User: A single valine, on a strand of my target, is touched by two different loops of my starting nanobody. The target is a BrnT family toxin from Methylobacterium terrae.

Target: MGENETTEWADLKNARNVEQRGIDFADLADAFDGRFALVAEDSRQPYGERRFNMLVELGGVLLSITFTPRPPRNRIISARLASRKERRTYHARQQSS

Starting nanobody: EVQLQASGGGLVQAGGSLRLSCAASGRISDEYVTAWFRQAPGKEREFVTAIIWIADLASYTDSVKGRFTISRDNAKNTVYLEMNSLKPEDTAVYYCATRRFTPWENAAVEPPYEYWGQGTQVTVSS

This is the structural model for those sequences.
Amino acid sequence: MGENETTEWADLKNARNVEQRGIDFADLADAFDGRFALVAEDSRQPYGERRFNMLVELGGVLLSITFTPRPPRNRIISARLASRKERRTYHARQQSS
Amino acid sequence: EVQLQASGGGLVQAGGSLRLSCAASGRISDEYVTAWFRQAPGKEREFVTAIIWIADLASYTDSVKGRFTISRDNAKNTVYLEMNSLKPEDTAVYYCATRRFTPWENAAVEPPYEYWGQGTQVTVSS
């Protein structure tokens, strides 16, 4: 179980995410600092908990982060580069702000 | 129906702190977003911060990030705004508002907020 001030994660899920996608959950804490983001609930499966997908830009890269609130932290489930559709949604909403 | 009561404003010197409260009466659920807006004399009302209750996720306008913190207390049906390191440009009437959460939204670019509280004055002297 990894963690910092604002985030936590299962080490096996992080290791898989690093191996498969090159994204380390330990680098994602700034995603939750209150910056511009788009959020939707992920109800594709009966997960037994509420999961959310967040589109957020970190270091010039738009990410799709799946998380569940676990106050005082957010549990990161997965992270990947945003898809083309997600990128279009993000930029459209960012420009209409 | 939901009624909102904003309170906690006052006069404070620059560098000081205040805590605003937005107490809700009536039915409110985890599916709401609660936000603070402010309006300075002669200016348009502007977004300050919001919290998505179900996701426990906060957002802030850039000028307050790092200085203001939004939080919620489900038991008291209340949202708080902790304002630290206050500056004269933070002087404004602060309004709380709430609306239902919708997918793929940012609180600042929202559909119109459904319920609004009366404002509470914050004055920051130099």
């Amino acid at each position: 179980m990894g963690e910092n001030e604002t985030t936590e994660w299962a080490d096996l899920k992080n290791a898989r995410n690093v191996e498969q996608r090159g994204i380390d959950f330990a680098d994602l804490a700034d995603a939750f600092d209150g910056r511009f983001a788009l959020v939707a609930e992920d109800s594709r499966q009966p997960y037994g908990e509420r999961r959310f997908n967040m589109l957020v830009e970190l270091g010039g890269v738009l990410l799709s982060i799946t998380f569940t609130p676990r106050p005082p932290r957010n549990r990161i489930i997965s992270a990947r580069l945003a898809s083309r559709k997600e990128r279009r949604t993000y930029h459209a909403r960012q420009q209409s702000s | 129906e939901v009624q909102l009561q904003a309170s906690g404003g006052g006069l404070v010197q620059a560098g000081g702190s205040l805590r605003l409260s937005c107490a809700a009466s009536g039915r409110i659920s985890d599916e709401y977003v609660t936000a603070w807006f402010r309006q300075a004399p002669g200016k348009e009302r502007e977004f300050v911060t919001a919290i998505i209750w179900i996701a426990d996720l906060a957002s802030y306008t850039d000028s307050v990030k790092g200085r203001f913190t939004i939080s919620r207390d489900n038991a008291k049906n209340t949202v708080y705004l902790e304002m630290n390191s206050l500056k004269p440009e933070d002087t404004a009437v602060y309004y709380c508002a709430t609306r239902r959460f919708t997918p793929w939204e940012n609180a600042a670019v929202e559909p119109p907020y459904e319920y609004w509280g009366q404002g509470t004055q914050v004055t920051v002297s130099s």

What surrounds that valine?

Advisor: That is Val39, numbering each chain sequentially, without an antibody scheme. The binder's CDR2 meets it along with target Phe32, Phe52 and Met54, while CDR3 lies along its strand and reaches the helix carrying target Arg93. Every structure and binding outcome here is a computer prediction, not a measurement.

User: Do A55T, A58P and W104Y make this a better binder?

Advisor: Yes, a far better one by prediction, and it becomes the current lead. Thr55 keeps alanine's contact with target Phe52, adds Phe67 and makes a backbone hydrogen bond to Asn74. Pro58 still just grazes target Gly34. Tyr104 retains only target Ala40 from tryptophan's broad footprint, but binder Phe101 gains Ala40 and Phe52. Fuller packing on the aromatic patch may explain the gain, though no single change can be credited.

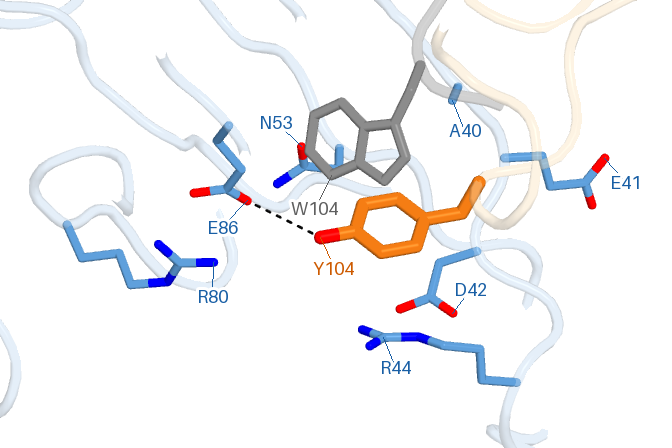
W104Y near target Ala40, Glu41 and Asn53, with the old binder laid onto the new pose (old side chain gray, new orange, target residues blue). Here and below, any dashes link polar atoms that lie close in one sampled model; the text goes by what most predictions agree on, which may be fewer bonds.

User: Does a variant with T55A, F101Y and T102P outperform the current lead?

Advisor: No, it is predicted to underperform badly, with no reliable pose. Alanine shrinks the side chain lying against target Phe52 and Phe67, tyrosine brings a hydroxyl to Phe101's largely nonpolar site, and proline constrains the backbone beside target Val39. Any could be responsible.

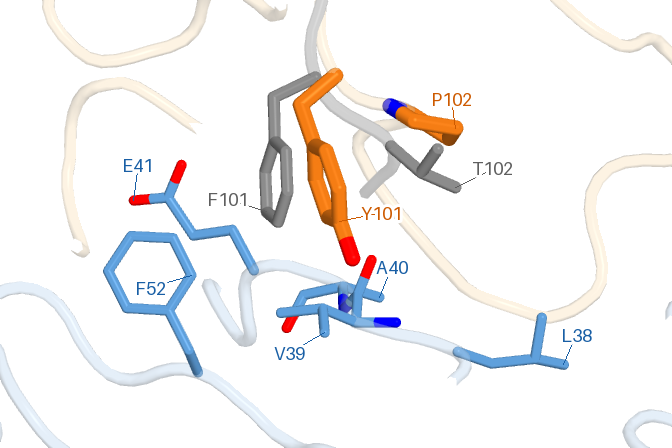
F101Y and T102P laid onto the earlier pose, near target Val39, Glu41 and Phe52.

User: Is weaker binding predicted with P58R, F101S and A107Y?

Advisor: Yes, much weaker binding is predicted. The complex cannot be modelled with confidence, but serine removes the ring that covers target Val39, Ala40 and Phe52. Arginine and tyrosine also add bulk near target Gly34 and Arg93, respectively.

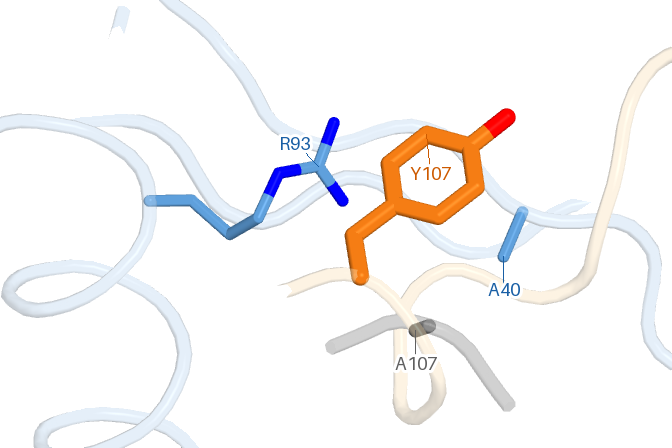
A107Y laid onto the earlier pose, near target Ala40 and Arg93.

User: Would E31D, L57I and E114A hurt how it sticks?

Advisor: No, they are predicted to help, and all three are carried forward. Asp31 forms a salt bridge with target Arg50, which glutamate only brushes, although it also nears the negative Glu41. Ile57 keeps leucine's contacts with target Phe32 and Phe67 and adds Met54, suggesting its branched shape suits this greasy patch. Position 114 makes no lasting contact either way.

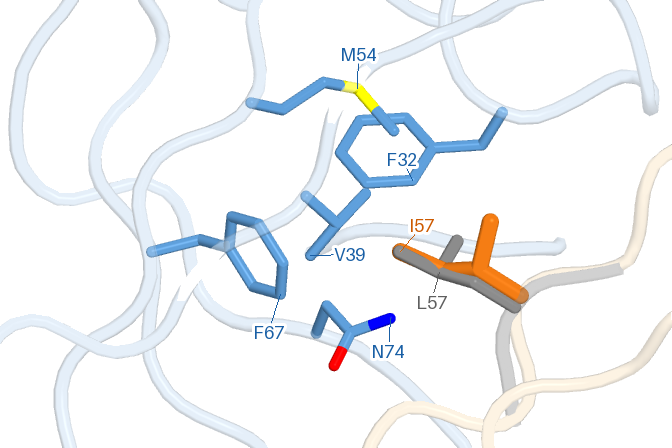
L57I among target Phe32, Met54 and Phe67.

User: Would D31E, I57T and T102I outcompete the current lead?

Advisor: No, that variant is predicted to lose heavily. The bridge to target Arg50 goes, and the smaller, polar Thr57 only skims the patch that isoleucine packs against. Binder Thr55 also loses its bond to target Asn74. Ile102 preserves threonine's backbone bond with target Glu41, so the other changes are likelier causes.

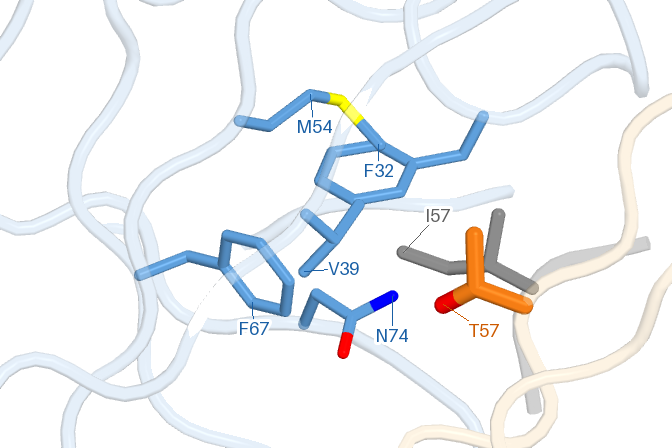
I57T near target Phe32, Met54 and Phe67.

User: Do I54F, F101M and T102I improve the binder?

Advisor: No, it is predicted to be far worse. Binder Phe54 adds target Arg50 to its contacts and Ile102 adds Ala40, while Met101 loses Glu41 and Thr55 loses its Asn74 bond. These modest shifts don't fully explain the drop.

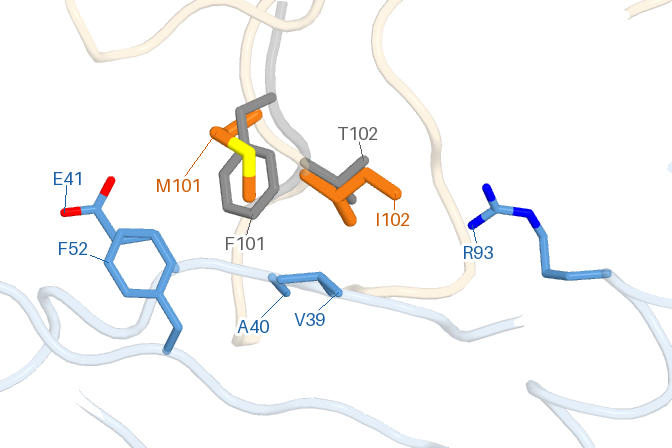
F101M and T102I near target Val39, Ala40, Glu41 and Phe52.

User: Does I57A with P103V and Y104N outperform the current lead?

Advisor: No, it falls far short in the prediction, and its placement is uncertain. Alanine probably cannot fill the space by target Phe32, Met54 and Phe67. Valine loosens the loop at proline's position, and asparagine drops a tyrosine that, in this lead, rests on target Ala40, Asp42, Arg44 and Asn53 and hydrogen-bonds to Glu86.

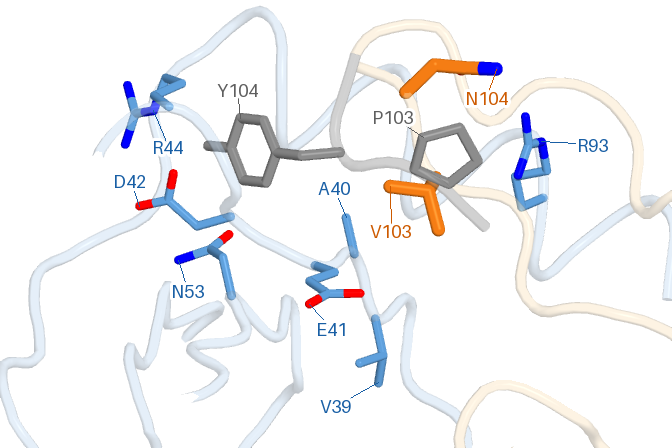
Y104N and P103V near target Ala40, Asp42, Arg44 and Asn53.

User: Is weaker binding expected from F101Y, P103F and A108T?

Advisor: Yes, far weaker binding is predicted, with no trustworthy pose. All three enlarge CDR3 side chains: Phe101 is already packed against the target's strands, Pro103 skims target Ala40 and Glu41, and Ala108 skims Thr89 and Arg93. Crowding is one possibility.

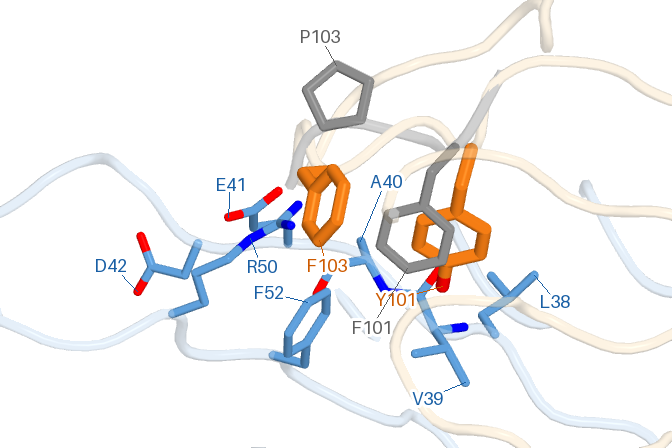
F101Y and P103F laid onto the earlier pose, near target Ala40, Glu41 and Phe52.

User: Would T55F, Y104N and E110W hurt?

Advisor: Yes, they are predicted to hurt badly, leaving the binding mode unresolved. Phenylalanine may be too large for threonine's place against target Phe52 and Phe67. The variant also gives up the Tyr104 ring and binder Glu110's salt bridge with target Arg93.

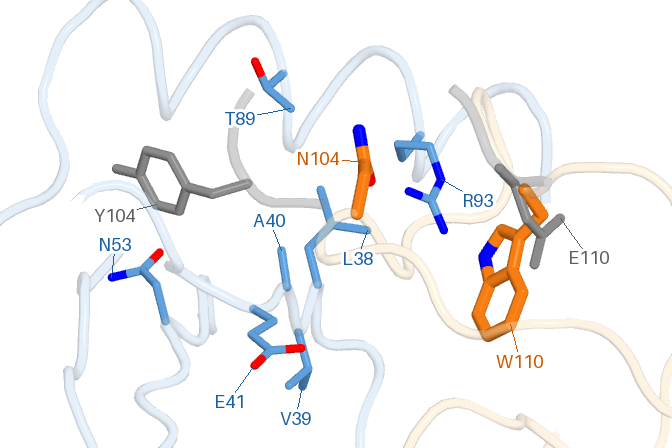
Y104N and E110W laid onto the earlier pose, near target Ala40, Asn53 and Arg93.

User: Would I52Q, S59N and P103A outcompete the current lead?

Advisor: No, the prediction has them losing by a wide margin, without a convincing pose. Binder Ile52 packs on target Val39, a poor partner for glutamine's polar amide. Ser59 and Pro103 make only glancing contacts, though losing proline could alter the loop's shape.

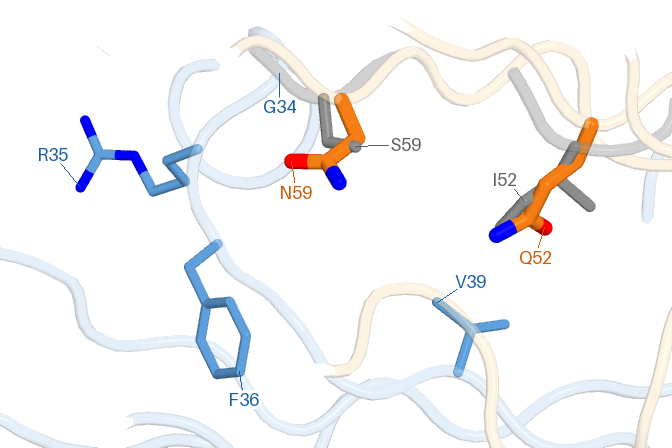
S59N and I52Q near target Gly34, Arg35 and Val39.

User: Do F101L, A108L and V109W make a better binder?

Advisor: No, a much worse one is predicted, and no dependable pose emerges. Leucine is hydrophobic but lacks the flat ring Phe101 lays over target Val39 and Phe52. The other changes add bulk where the binder only brushes the target's Arg93 helix.

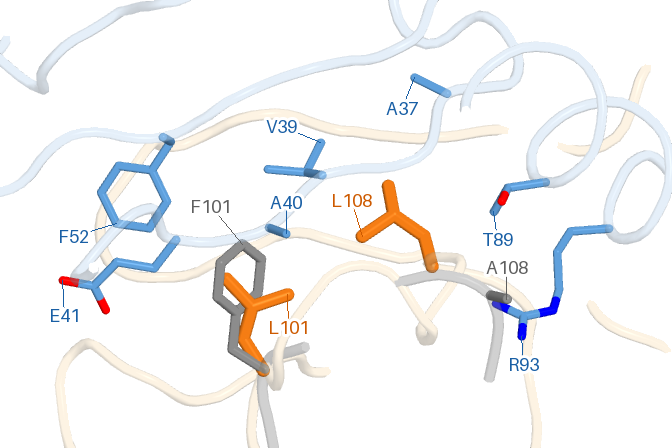
F101L and A108L near target Val39, Phe52, Thr89 and Arg93.

User: Does S59T with Y104E and E110Q outperform the current lead?

Advisor: No, they are predicted to perform alike, so the lead stays. Thr59 remains peripheral, Glu104 loses tyrosine's packing, and Gln110 trades the salt bridge for a hydrogen bond to target Arg93's backbone. However, binder Pro103 and Asn106 gain backbone bonds with target Glu41 and Val39, which may compensate. Neither the ring at 104 nor the charge at 110 appears indispensable.

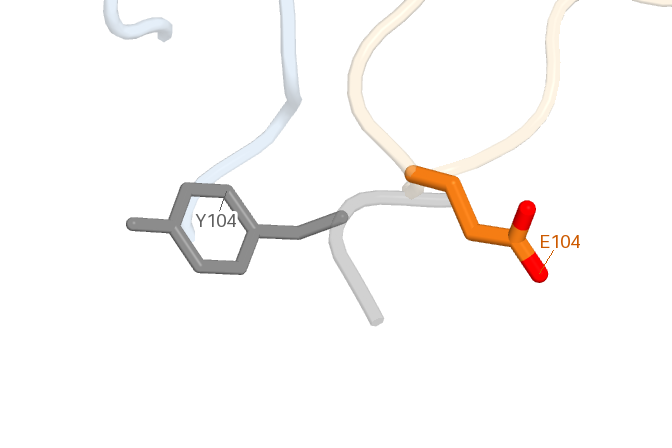
Y104E with the old binder laid onto the new pose, and no target residue close enough to draw.

User: Is weaker binding predicted with I54G, T102H and A107K?

Advisor: Yes, a large loss is predicted, and the pose is unreliable. Glycine removes the side chain touching target Phe52 and Pro69. Histidine alters a residue backbone-bonded to target Glu41, and lysine brings positive charge near target Arg93, where repulsion is possible.

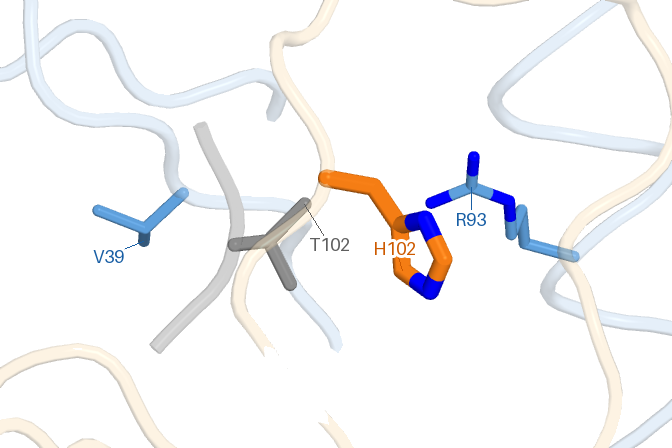
T102H near target Val39 and Arg93.

User: Would P58Y, S59L and R99D hurt?

Advisor: Yes, severely, according to a prediction that settles on no clear pose. Replacing binder Arg99 with aspartate should relieve repulsion from target Arg93, but any benefit is hidden. The larger residues at 58 and 59 may crowd the target's Gly34 loop, which proline and serine only graze.

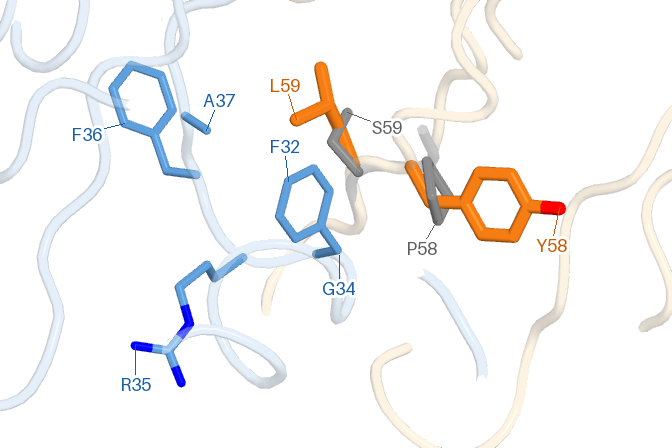
S59L and P58Y laid onto the earlier pose, near target Phe32, Gly34 and Arg35.

User: Would I54V, T55M and F101L outcompete the current lead?

Advisor: No, they are expected to lose badly, with no credible pose. Valine trims one carbon, methionine lengthens the compact threonine, and leucine replaces a ring. All three positions touch target Phe52, so their effects cannot be separated.

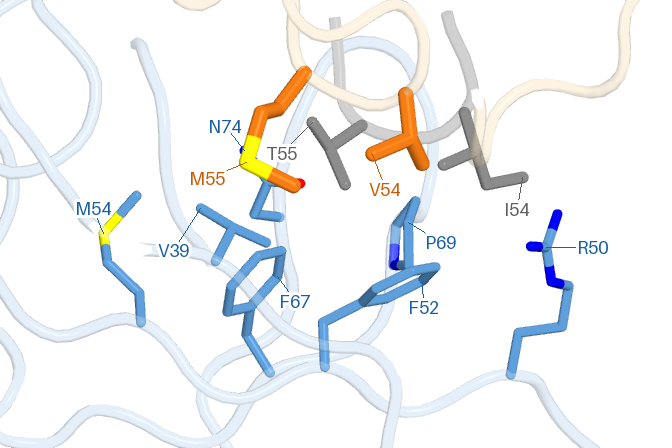
T55M and I54V near target Phe52, Phe67, Pro69 and Asn74.

User: Do I52T, I54V and E110Q improve the binder?

Advisor: No, it is modelled as far worse and cannot be placed confidently. E110Q is tolerated in an earlier round, which points toward the CDR2 changes. Threonine puts a smaller, polar group against target Val39, and valine shortens the side chain facing target Phe52 and Pro69.

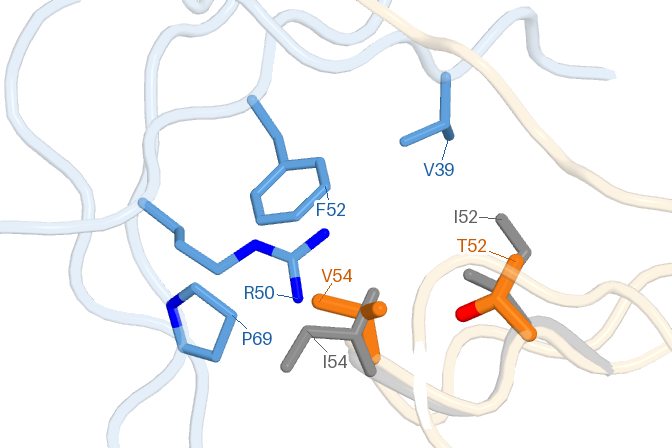
I54V and I52T laid onto the earlier pose, near target Val39, Phe52 and Pro69.

User: Does Y32L with I54V and P111E outperform the current lead?

Advisor: Yes, it is predicted to outperform, and becomes the current lead. Binder positions 32 and 111 make no stable contact before or after, while Val54 keeps target Phe52 and releases Pro69. The pose shifts: binder Pro58, Pro103 and Tyr104 gain packing on target Gly34, Ala40 and Leu38, respectively, while the Arg50 bridge, Asp31's close approach to target Glu41 and Ile57's contact with target Met54 disappear. Altered loop shape may be responsible. Evidently I54V can be tolerated, so its earlier losses may stem from the accompanying changes.

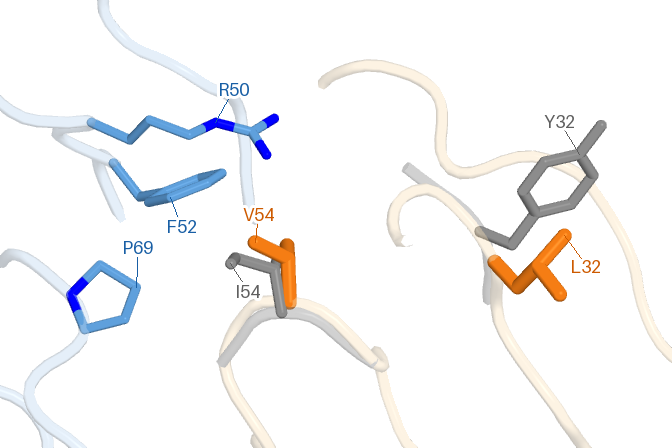
I54V and Y32L near target Arg50, Phe52 and Pro69.

User: Is weaker binding expected from F101Y, E105D and A108S?

Advisor: Yes, weaker binding is predicted. Tyr101 hydrogen-bonds to the target backbone from Val39 to Glu41 but loses the packing on Phe52. The shorter Asp105 loses glutamate's salt bridge with target Arg93, and Ser108 still only brushes Ser97. The new bonds apparently don't repay those losses.

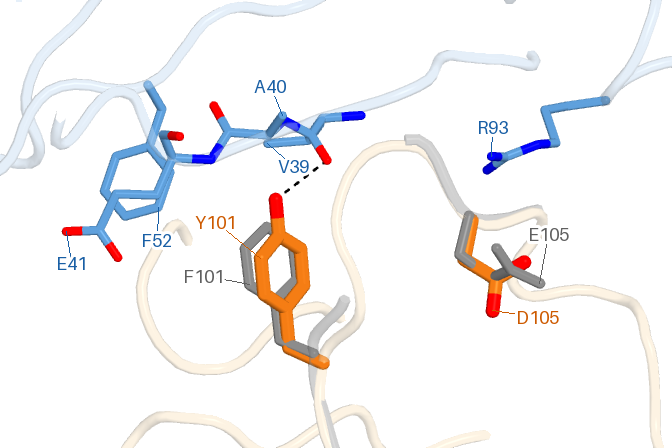
F101Y and E105D near target Val39, Phe52 and Arg93.

User: Would P58A, T102R and V109N hurt?

Advisor: No, little effect is predicted, and the lead stays. Ala58 loosens the contact with target Gly34, while Arg102, like threonine, merely skims Val39. Asn109 turns valine's light touch into packing on target Ser96 and a hydrogen bond to Ser97's backbone. These edge effects may be small or may cancel.

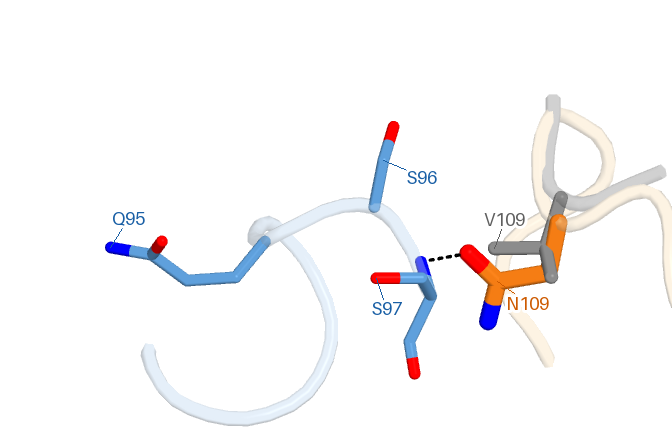
V109N beside target Gln95, Ser96 and Ser97.

User: Which design comes out best, and what does this target want?

Advisor: The best carries E31D, Y32L, I54V, A55T, L57I, A58P, W104Y, P111E and E114A. It is predicted to bind far better than the start, with a confidently modelled interface.

Final nanobody: EVQLQASGGGLVQAGGSLRLSCAASGRISDDLVTAWFRQAPGKEREFVTAIIWVTDIPSYTDSVKGRFTISRDNAKNTVYLEMNSLKPEDTAVYYCATRRFTPYENAAVEEPYAYWGQGTQVTVSS

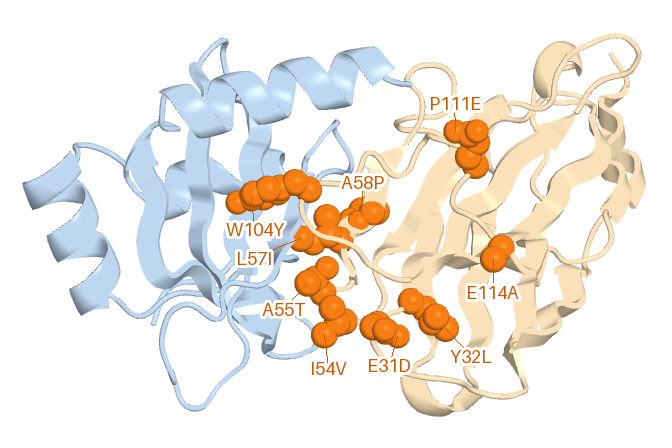
The whole final complex, with the target pale blue, the binder pale orange and side chains that differ from the start as orange spheres.

Because the changes come in groups, these preferences are inferences. The predictions favor close hydrophobic coverage of target Val39, Phe32, Phe52 and Phe67. On the binder, that means phenylalanine at 101, where every variant with a replacement fares worse, isoleucine at 52 and 57, a branched aliphatic residue at 54, and compact threonine at 55.

They also favor backbone pairing between CDR3 and the target's Val39 strand, which Tyr104 supplies in the best design, though its ring is replaceable in at least one context. An acid long enough to reach target Arg93, here binder Glu105, appears useful. Binder Tyr60 holds the target's Gly34 loop but is never varied.

The predictions discourage small or polar residues at binder positions 52 and 57, large ones at 55, and bulk at 58, 59, 107 and 108. Extra hydrogen bonds do not appear to make up for lost packing on target Phe52.